Nanobody designs against a bacterial DUF721 domain-containing protein

The target was a bacterial protein containing DUF721, a domain of unknown function.

Target sequence: MDKNKPKPIGEILNNVLKKVGVYENFKIQSNWEQIVGKEIASVTDPLLIESGTIEIRVKNTIWKRELDSMSDAIIKEINVFLGKKIVNKIVFKIGLRRRRT

Starting nanobody: QVQLVESGGGLVQAEGSLRLSCLVSGDLVFAYPMGWYRQAPGKQREFVARISLSGRTEYADSVRGRFTISKDNSKKTLYLQMGSLQPEDTAVYYCRLETSNSYWGQGTQVTVSS

Predicted structure:
């Protein structure tokens, strides 16, 4: 097996940043309904936090528009739950839930 | 169109109690975060209490322990139970949907006499 050496400094830094976010991603995904409430959770899924941005899957454009108006409130709920300011931006992505309920 | 209508204000003696209501009308998609604000004569509007998306409550220091915010989603009504009222609580009280569009009610007057 060939050894790949050495990795660029930029790639190493990105890997460290991703590792720092793994625990927070797990906590948010496991507790989403508690964070945003039943109604919002029924039409969204948290995907991934990367570099202070959380990606959230949303059912359709109608829900996206309403949730955009509450972006600051959602960010605050996430950060309050985490106990620190990790998220500062949301990106909504339209998509269907393919996983089990 | 979303409309907010406050009620329950009035004149009360110091140490008294009042319960404010805010009826939300219109076609709401979600149970939005909501809050109460107040504006005394000659002062800027100030935060009183809010209830978050998850139901978490937050209070201004000046009202903590005396006021309680609550919400009944089935009645689309936000409440503010005000106890141990003091003259400095005299103000017009407003309810608000905590969204970027910032919907406000017209306000209800609360007057606390000595």
């Amino acid at each position: 097996m060939d050894k790949n050496k050495p990795k660029p400094i930029g790639e190493i830094l990105n890997n460290v940043l991703k590792k720092v976010g793994v625990y927070e991603n797990f906590k948010i995904q496991s507790n989403w309904e508690q964070i945003v409430g039943k109604e919002i959770a029924s039409v969204t899924d948290p995907l991934l936090i990367e570099s202070g941005t959380i990606e959230i899957r949303v059912k359709n454009t109608i829900w996206k528009r309403e949730l955009d108006s509450m972006s600051d409130a959602i960010i605050k709920e996430i950060n309050v739950f985490l106990g620190k300011k990790i998220v500062n931006k949301i990106v909504f992505k339209i998509g269907l839930r393919r996983r089990r309920t | 169109q979303v409309q907010l209508v406050e009620s329950g204000g009035g004149l009360v003696q110091a140490e008294g109690s009042l319960r404010l209501s805010c009826l939300v009308s219109g076609d709401l998609v979600f149970a939005y975060p909501m809050g109460w604000y107040r504006q005394a004569p000659g002062k800027q509007r100030e935060f009183v209490a809010r209830i978050s998306l998850s139901g978490r409550t937050e209070y201004a220091d000046s009202v903590r322990g005396r006021f309680t915010i609550s919400k009944d989603n089935s009645k689309k009504t936000l409440y503010l139970q005000m106890g141990s009222l003091q003259p400095e609580d005299t103000a017009v009280y407003y309810c608000r949907l905590e969204t970027s569009n910032s919907y406000w009610g017209q306000g209800t007057q609360v007057t606390v006499s000595s």

The site was a mostly helical surface where the target's Val36, Ile40, Trp63, Met70, Ala73 and Ile74 lay among the charged Glu39, Glu66, Lys76 and Glu77. The starting nanobody met it with all three CDR loops. Residues are numbered sequentially along each chain, not by an antibody scheme. All structures and binding outcomes here were computed, and none was measured. Each design was built on and compared with the best so far, called the working design.

The first design combined Tyr32→Arg in CDR1 with Ser52→Tyr and Arg56→Lys in CDR2. Tyr32 had hydrogen-bonded to the target's Glu66 and rested on its Met70. Ser52 had hydrogen-bonded to the target's Glu77, while Arg56 formed a salt bridge with Glu77 and lay against Val80. Predicted binding was greatly reduced, and the edits were dropped. No reliable bound arrangement emerged. Three polar contacts had been disturbed at once, so the loss could not be assigned to one edit.

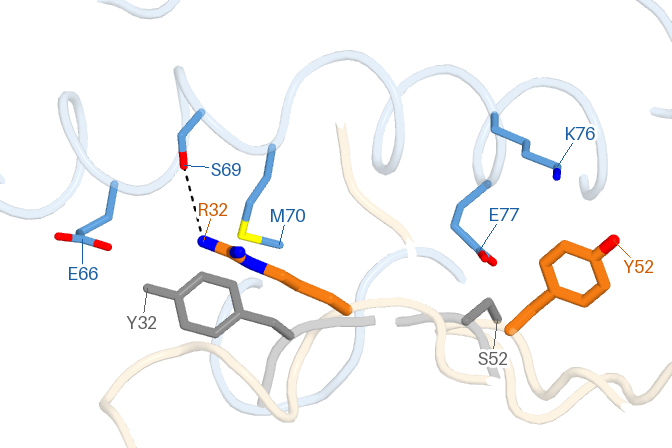
Tyr32→Arg and Ser52→Tyr near the target's Glu66, Met70 and Glu77, with old side chains gray, new ones orange and target residues blue. The close-ups each come from a single predicted structure, whose polar contacts are dashed; the description keeps to bonds found in a majority of the models.

Ser54→Leu replaced a CDR2 serine that also hydrogen-bonded to the target's Glu77. The calculation strongly disfavored it and could not place the nanobody with confidence. Leucine cannot make that side-chain bond, and its bulk may have crowded the neighboring target backbone.

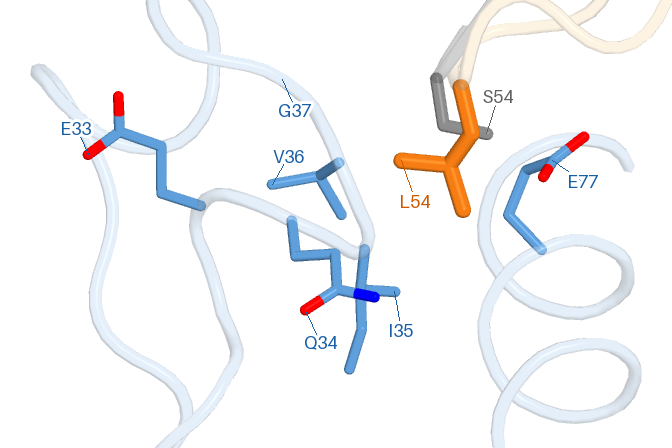
Ser54→Leu beside the target's Gln34, Ile35, Val36 and Glu77.

Ser54→Asp exchanged the same hydrogen-bonding hydroxyl for a carboxylate. The predicted effect was strongly negative, again without a dependable model of the complex. Aspartate is larger than serine, and its charge would probably also repel the target's Glu77.

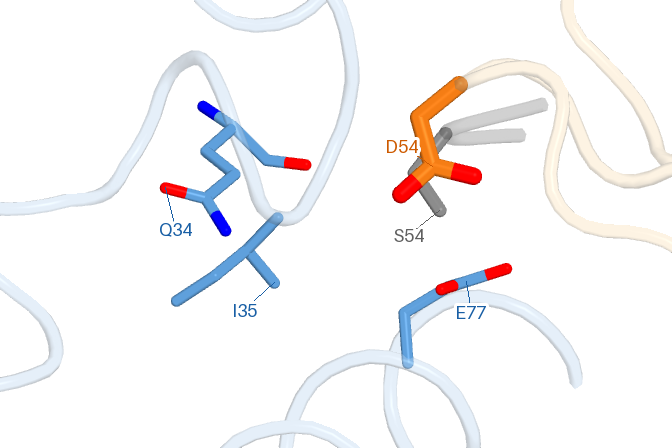
Ser54→Asp laid onto the earlier design's pose, with the target's Gln34, Ile35 and Glu77.

Leu53→Phe altered the CDR2 residue that sat among the target's Val36, Ile40, Ala73, Ile74 and Glu77. Predicted binding was essentially unchanged, so the starting nanobody remained the working design. Phenylalanine kept those neighbors and reached the target's Met70, but the hydrogen bonds to Glu77 from the binder's Ser52 and its own backbone were gone. The patch seemed able to hold a larger nonpolar group, with the added packing perhaps offset by the lost bonds.

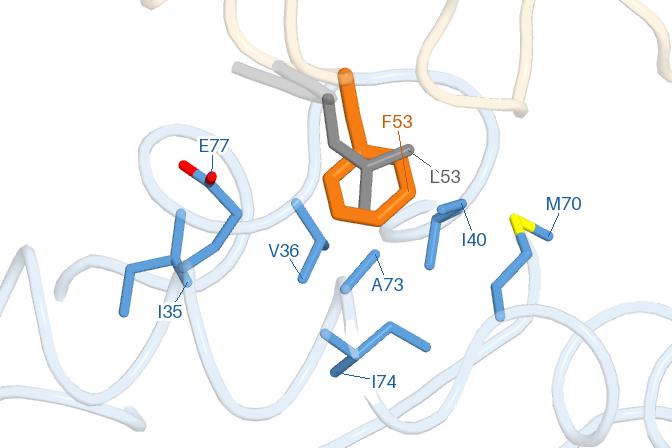
Leu53→Phe among the target's Val36, Ile40, Met70, Ala73 and Ile74.

Ser52→Asn put an amide in place of the hydroxyl bonded to the target's Glu77. Predicted binding was improved, and this became the working design. Asn52 lay against Glu77 without a hydrogen bond, and the backbone bond from the binder's Leu53 to Glu77 also disappeared. The slightly larger side chain may have fitted better, but the contacts did not explain the gain.

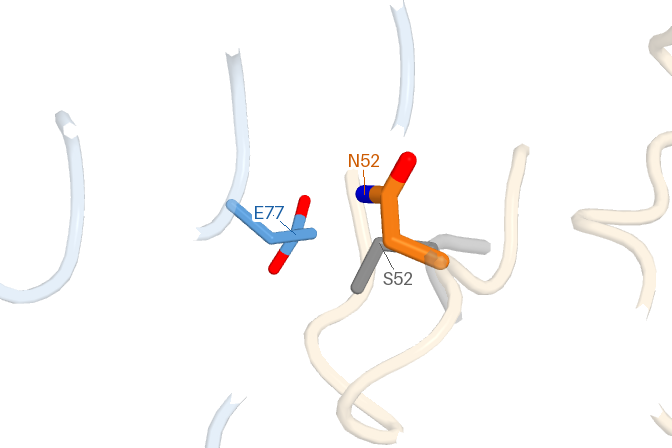
Ser52→Asn next to the target's Glu77.

Tyr32→Phe removed the hydroxyl from a ring that hydrogen-bonded to the target's Glu66 and touched its Met70. The predicted effect was negative, and tyrosine stayed. The ring still met both residues, but the bond was lost, as was a contact between the binder's Ala31 and the target's Trp63. An aromatic ring here probably benefited from a polar tip facing the glutamate.

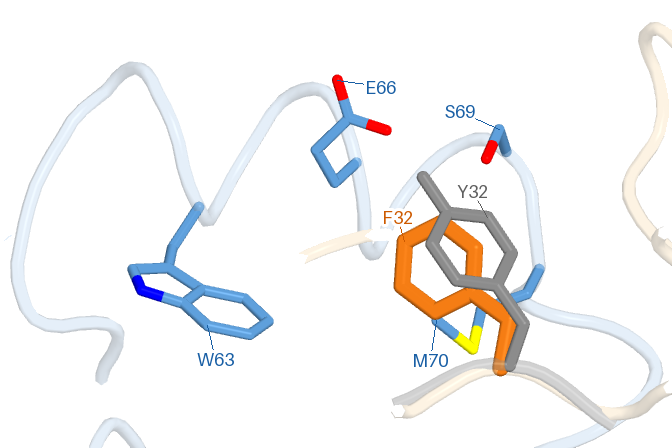
Tyr32→Phe with the target's Trp63, Glu66 and Met70.

Leu53→Asn made the residue lying among the target's Val36, Ile40, Ala73, Ile74 and Glu77 polar, with little change in size. Predicted binding was sharply reduced. Of those contacts only Ile40 survived, and a new hydrogen bond from the binder's framework Asn73 to the target's Glu39 did not compensate. An amide is costly to bury without partners, which suggested that this patch needed a hydrophobic side chain.

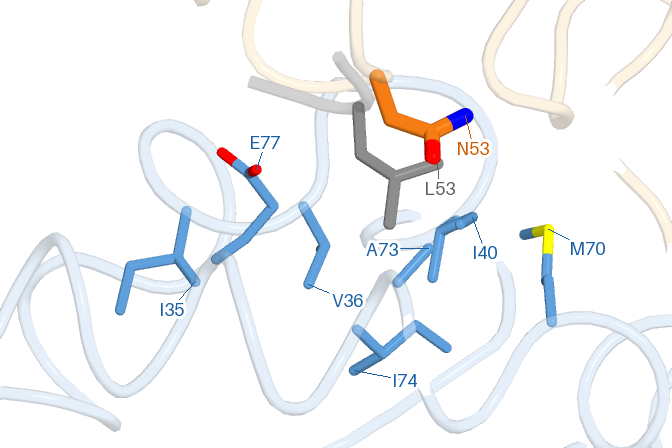
Leu53→Asn facing the target's Val36, Ile40, Ala73 and Ile74.

Arg50→Ser removed a positive charge in CDR2 that stood close to the target's like-charged Lys76. The calculation disfavored the edit. Ser50 made no lasting target contact. Elsewhere, the binder's Asn52 gained a hydrogen bond to Glu77, and its Leu28 and Ala31 left the target's Trp63 as Val29 moved onto it. Arginine may have supported the arrangement of the loops in a way that outweighed any repulsion.

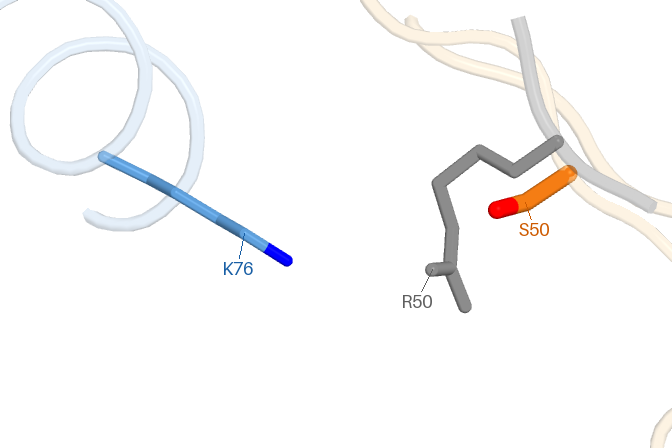
Arg50→Ser near the target's Lys76.

Ser54→Tyr replaced a serine that, in the working design, touched the target's Ile35 as well as bonding to Glu77. Predicted binding was much reduced, and the nanobody's placement became uncertain. Tyrosine retains a hydroxyl, but carries it on a large ring for which there was probably no room.

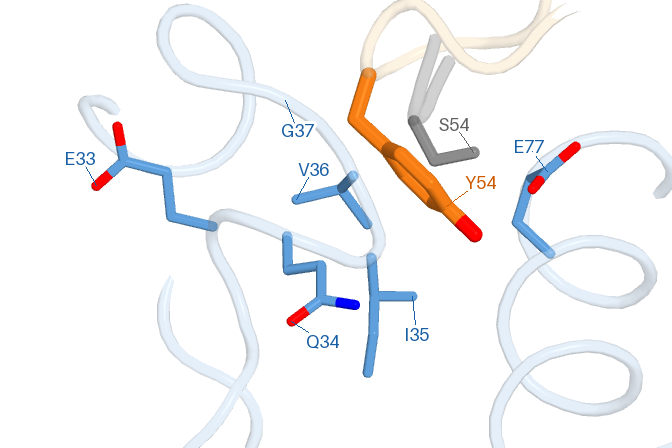
Ser54→Tyr beside the target's Gln34, Ile35, Gly37 and Glu77.

Leu28→Met, Arg50→Lys and Leu53→Arg were made together. Leu28, in CDR1, had rested on the target's Trp63 and Glu66, Arg50 had stood near its Lys76, and Leu53 had filled the patch around its Val36 and Ile74. The set was strongly disfavored by the calculation and gave no trustworthy complex. Burying arginine in a nonpolar patch was the most plausible cause, although that edit was not tested alone.

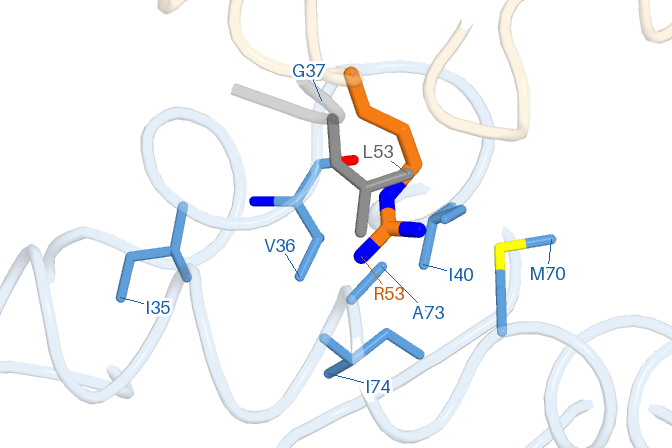
Leu53→Arg laid onto the earlier design's pose, with the target's Val36, Ile40, Met70 and Ile74.

Ser54→Lys offered a positive charge where serine had met the target's Ile35 and Glu77. The predicted effect was strongly negative, and no convincing binding arrangement was found. Since both an acid and a base had fared badly here, size looked more important than charge.

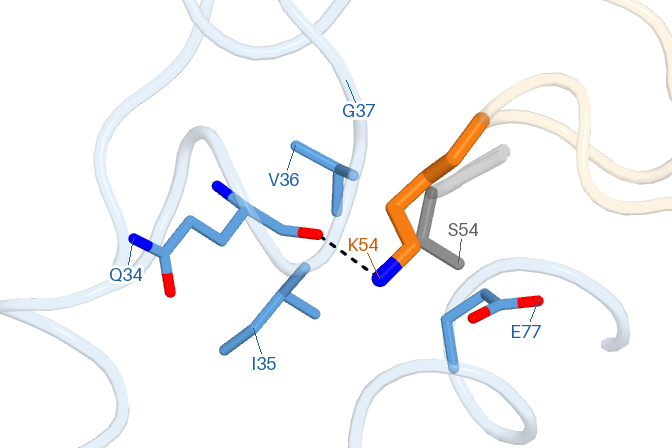
Ser54→Lys with the target's Gln34, Ile35, Val36 and Glu77.

Another design joined Leu53→Pro and Ser54→Val with Thr99→Ile in CDR3. Leu53 had occupied the target's hydrophobic patch, Ser54 had contacted its Ile35 and Glu77, and Thr99 had only grazed its Ser69. Predicted binding was greatly reduced, with no reliable structure to inspect. Proline could have distorted CDR2 and branched valine could have crowded position 54, but their effects could not be separated from each other or from the CDR3 edit.

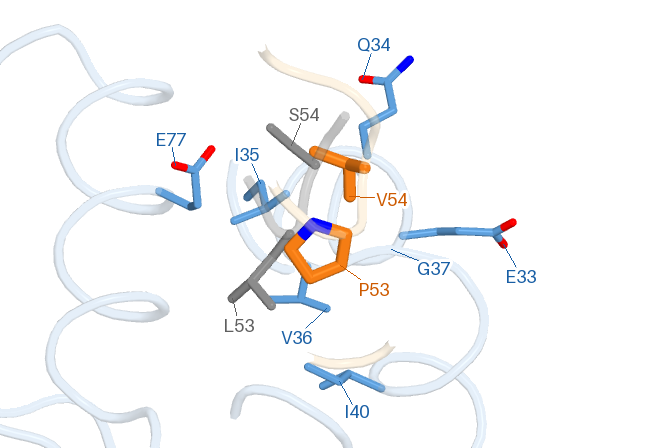
Leu53→Pro and Ser54→Val laid onto the earlier design's pose, near the target's Ile35, Val36, Ile40 and Glu77.

Ser54→Gly removed the side chain that touched the target's Ile35 and bonded to Glu77. The calculation favored it, and Gly54 joined Asn52 in the working design. Glycine lightly brushed the target from Gln34 to Gly37. The serine's hydrogen bond was therefore dispensable. With every larger replacement disfavored, the likely explanation was a tight space, or a loop turn that suited glycine's flexible backbone.

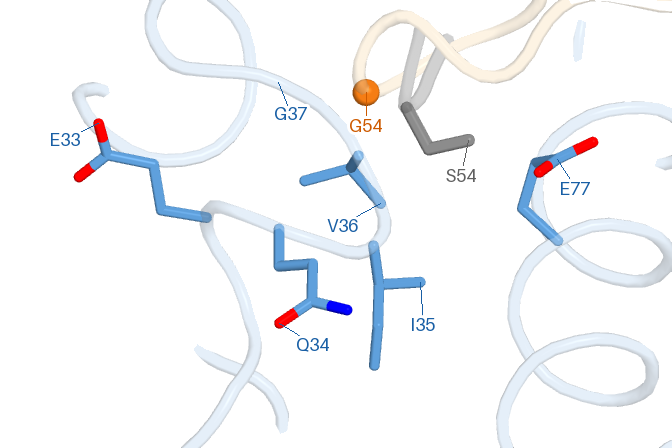
Ser54→Gly alongside the target's Gln34, Ile35, Val36 and Gly37.

Leu28→Phe enlarged the residue resting on the target's Trp63 and Glu66. Predicted binding was about the same, and leucine was kept. The ring held both contacts and added the target's Ile62. This edge of the site appeared to accept either nonpolar side chain without rewarding the extra surface.

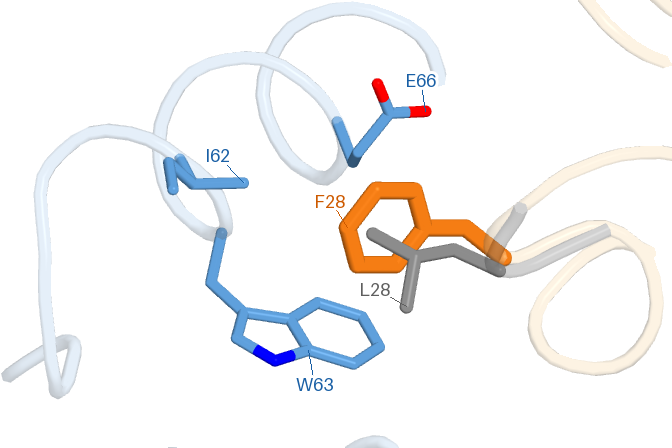
Leu28→Phe against the target's Ile62, Trp63 and Glu66.

Arg56→His shortened a side chain that formed a salt bridge with the target's Glu77 and lay on its Val80, close to Lys76. The predicted effect was large and negative. Histidine made only a glancing contact with Glu77. Being shorter and mostly uncharged, it could probably supply neither the ion pair nor the reach to Val80.

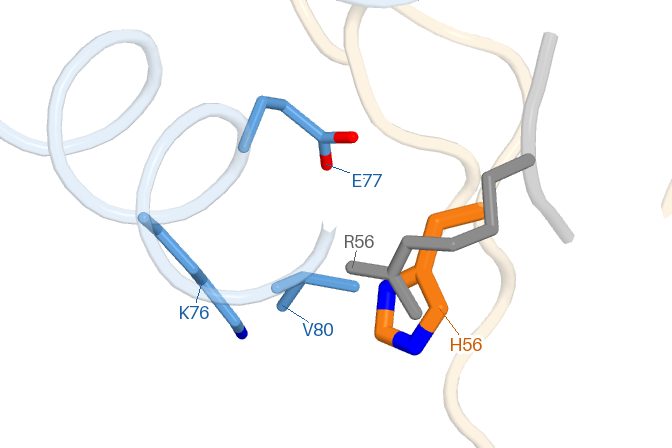
Arg56→His with the target's Lys76, Glu77 and Val80.

Arg56→Trp substituted a broad aromatic ring for the same partner of the target's Glu77 and Val80. It was heavily disfavored by the calculation, which settled on no dependable complex. Bulk alone did not appear to replace arginine's combination of positive charge and a long, flexible stem.

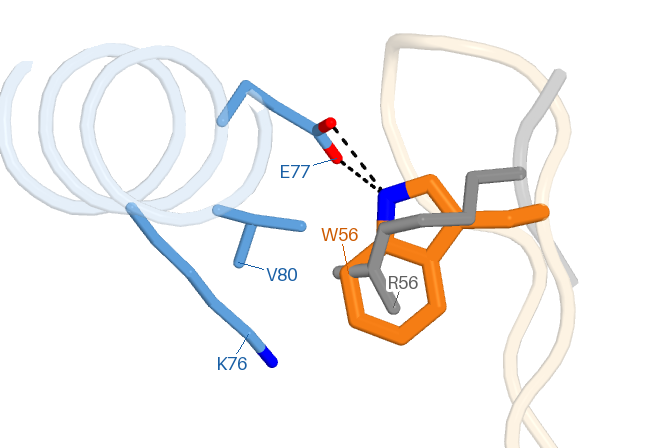
Arg56→Trp near the target's Lys76, Glu77 and Val80.

Asn52→Tyr enlarged the residue lying against the target's Glu77. Predicted binding was reduced by a wide margin. Tyrosine touched both Glu77 and Lys76, but the salt bridge between the binder's Glu58 and the target's Lys76 was lost. The ring probably intruded on that pair, which may also have contributed to the first design's result.

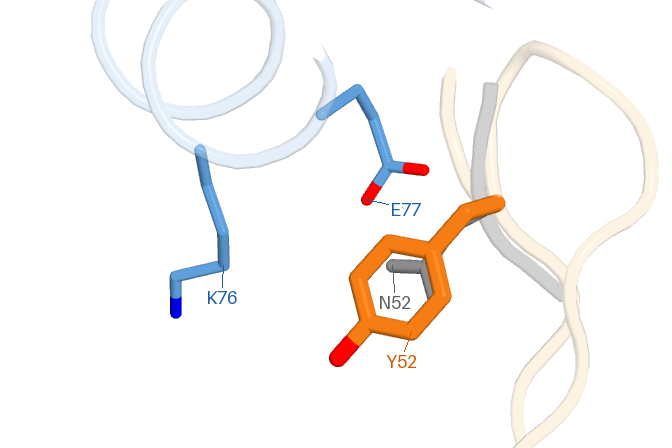
Asn52→Tyr beside the target's Lys76 and Glu77.

Ala31→Leu, Tyr32→Asn and Leu53→Ile were applied together. Ala31 had touched the target's Ile40 and Trp63, Tyr32 had bonded to its Glu66 and rested on Met70, and Leu53 had lain among its Val36, Ile40, Ala73, Ile74 and Glu77. Predicted binding was improved, and all three edits entered the working design. On the target, Leu31 now met Glu39, Trp63 and Met70, Asn32 touched Met70, and Ile53 covered Val36, Met70, Ala73 and Ile74. The binder's Asn73 also reached Glu39. The Glu66 hydrogen bond was lost, along with a backbone bond between the binder's Ser100 and the target's Ser69. Better packing around Met70 may have outweighed these losses, but no single edit could be credited.

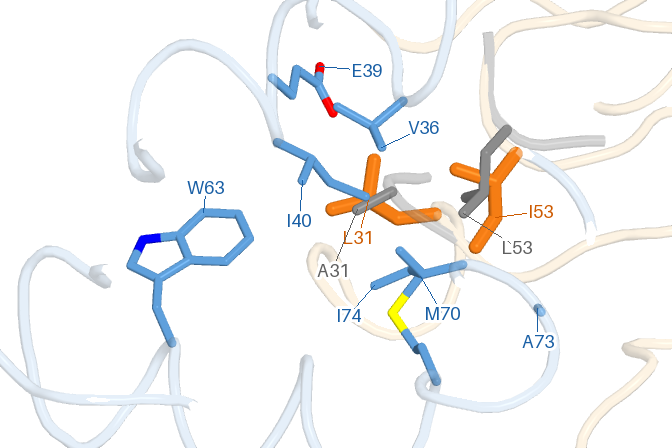
Leu53→Ile and Ala31→Leu among the target's Val36, Glu39, Trp63, Met70 and Ile74.

That design was the best overall, carrying Ala31→Leu, Tyr32→Asn, Ser52→Asn, Leu53→Ile and Ser54→Gly. Its interface was modelled with confidence, and its predicted binding was greatly improved over the start.

Final nanobody: QVQLVESGGGLVQAEGSLRLSCLVSGDLVFLNPMGWYRQAPGKQREFVARINIGGRTEYADSVRGRFTISKDNSKKTLYLQMGSLQPEDTAVYYCRLETSNSYWGQGTQVTVSS

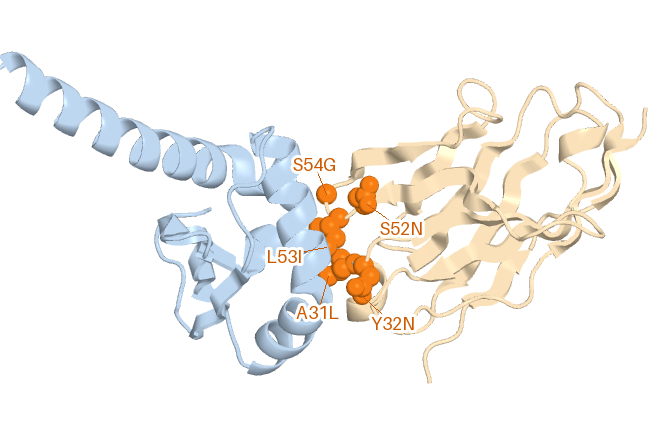
The final complex, with the target pale blue, the binder pale orange and side chains that differ from the start as orange spheres.

The predictions favored an interface carried by CDR2 and CDR1. Binder position 53 needed a hydrophobic side chain against the target's Val36, Ala73 and Ile74. Leucine and phenylalanine were comparable there, and isoleucine served in the best design. Position 54 did best as glycine, and position 52 as a compact asparagine. Arg56 was favored for pairing with the target's Glu77 and covering Val80, and the salt bridge from Glu58 to the target's Lys76 appeared worth protecting. In CDR1, nonpolar residues at 28 and 31 covered the target's Trp63. Tyrosine was preferred to phenylalanine at 32, although its bond to Glu66 was not essential, and Leu31 and Asn32 were supported only as a set with Ile53. The calculations argued against a polar residue at 53, anything larger than serine at 54, a bulky ring at 52, histidine or tryptophan at 56, and trimming Arg50 to serine merely because it stood near a like charge.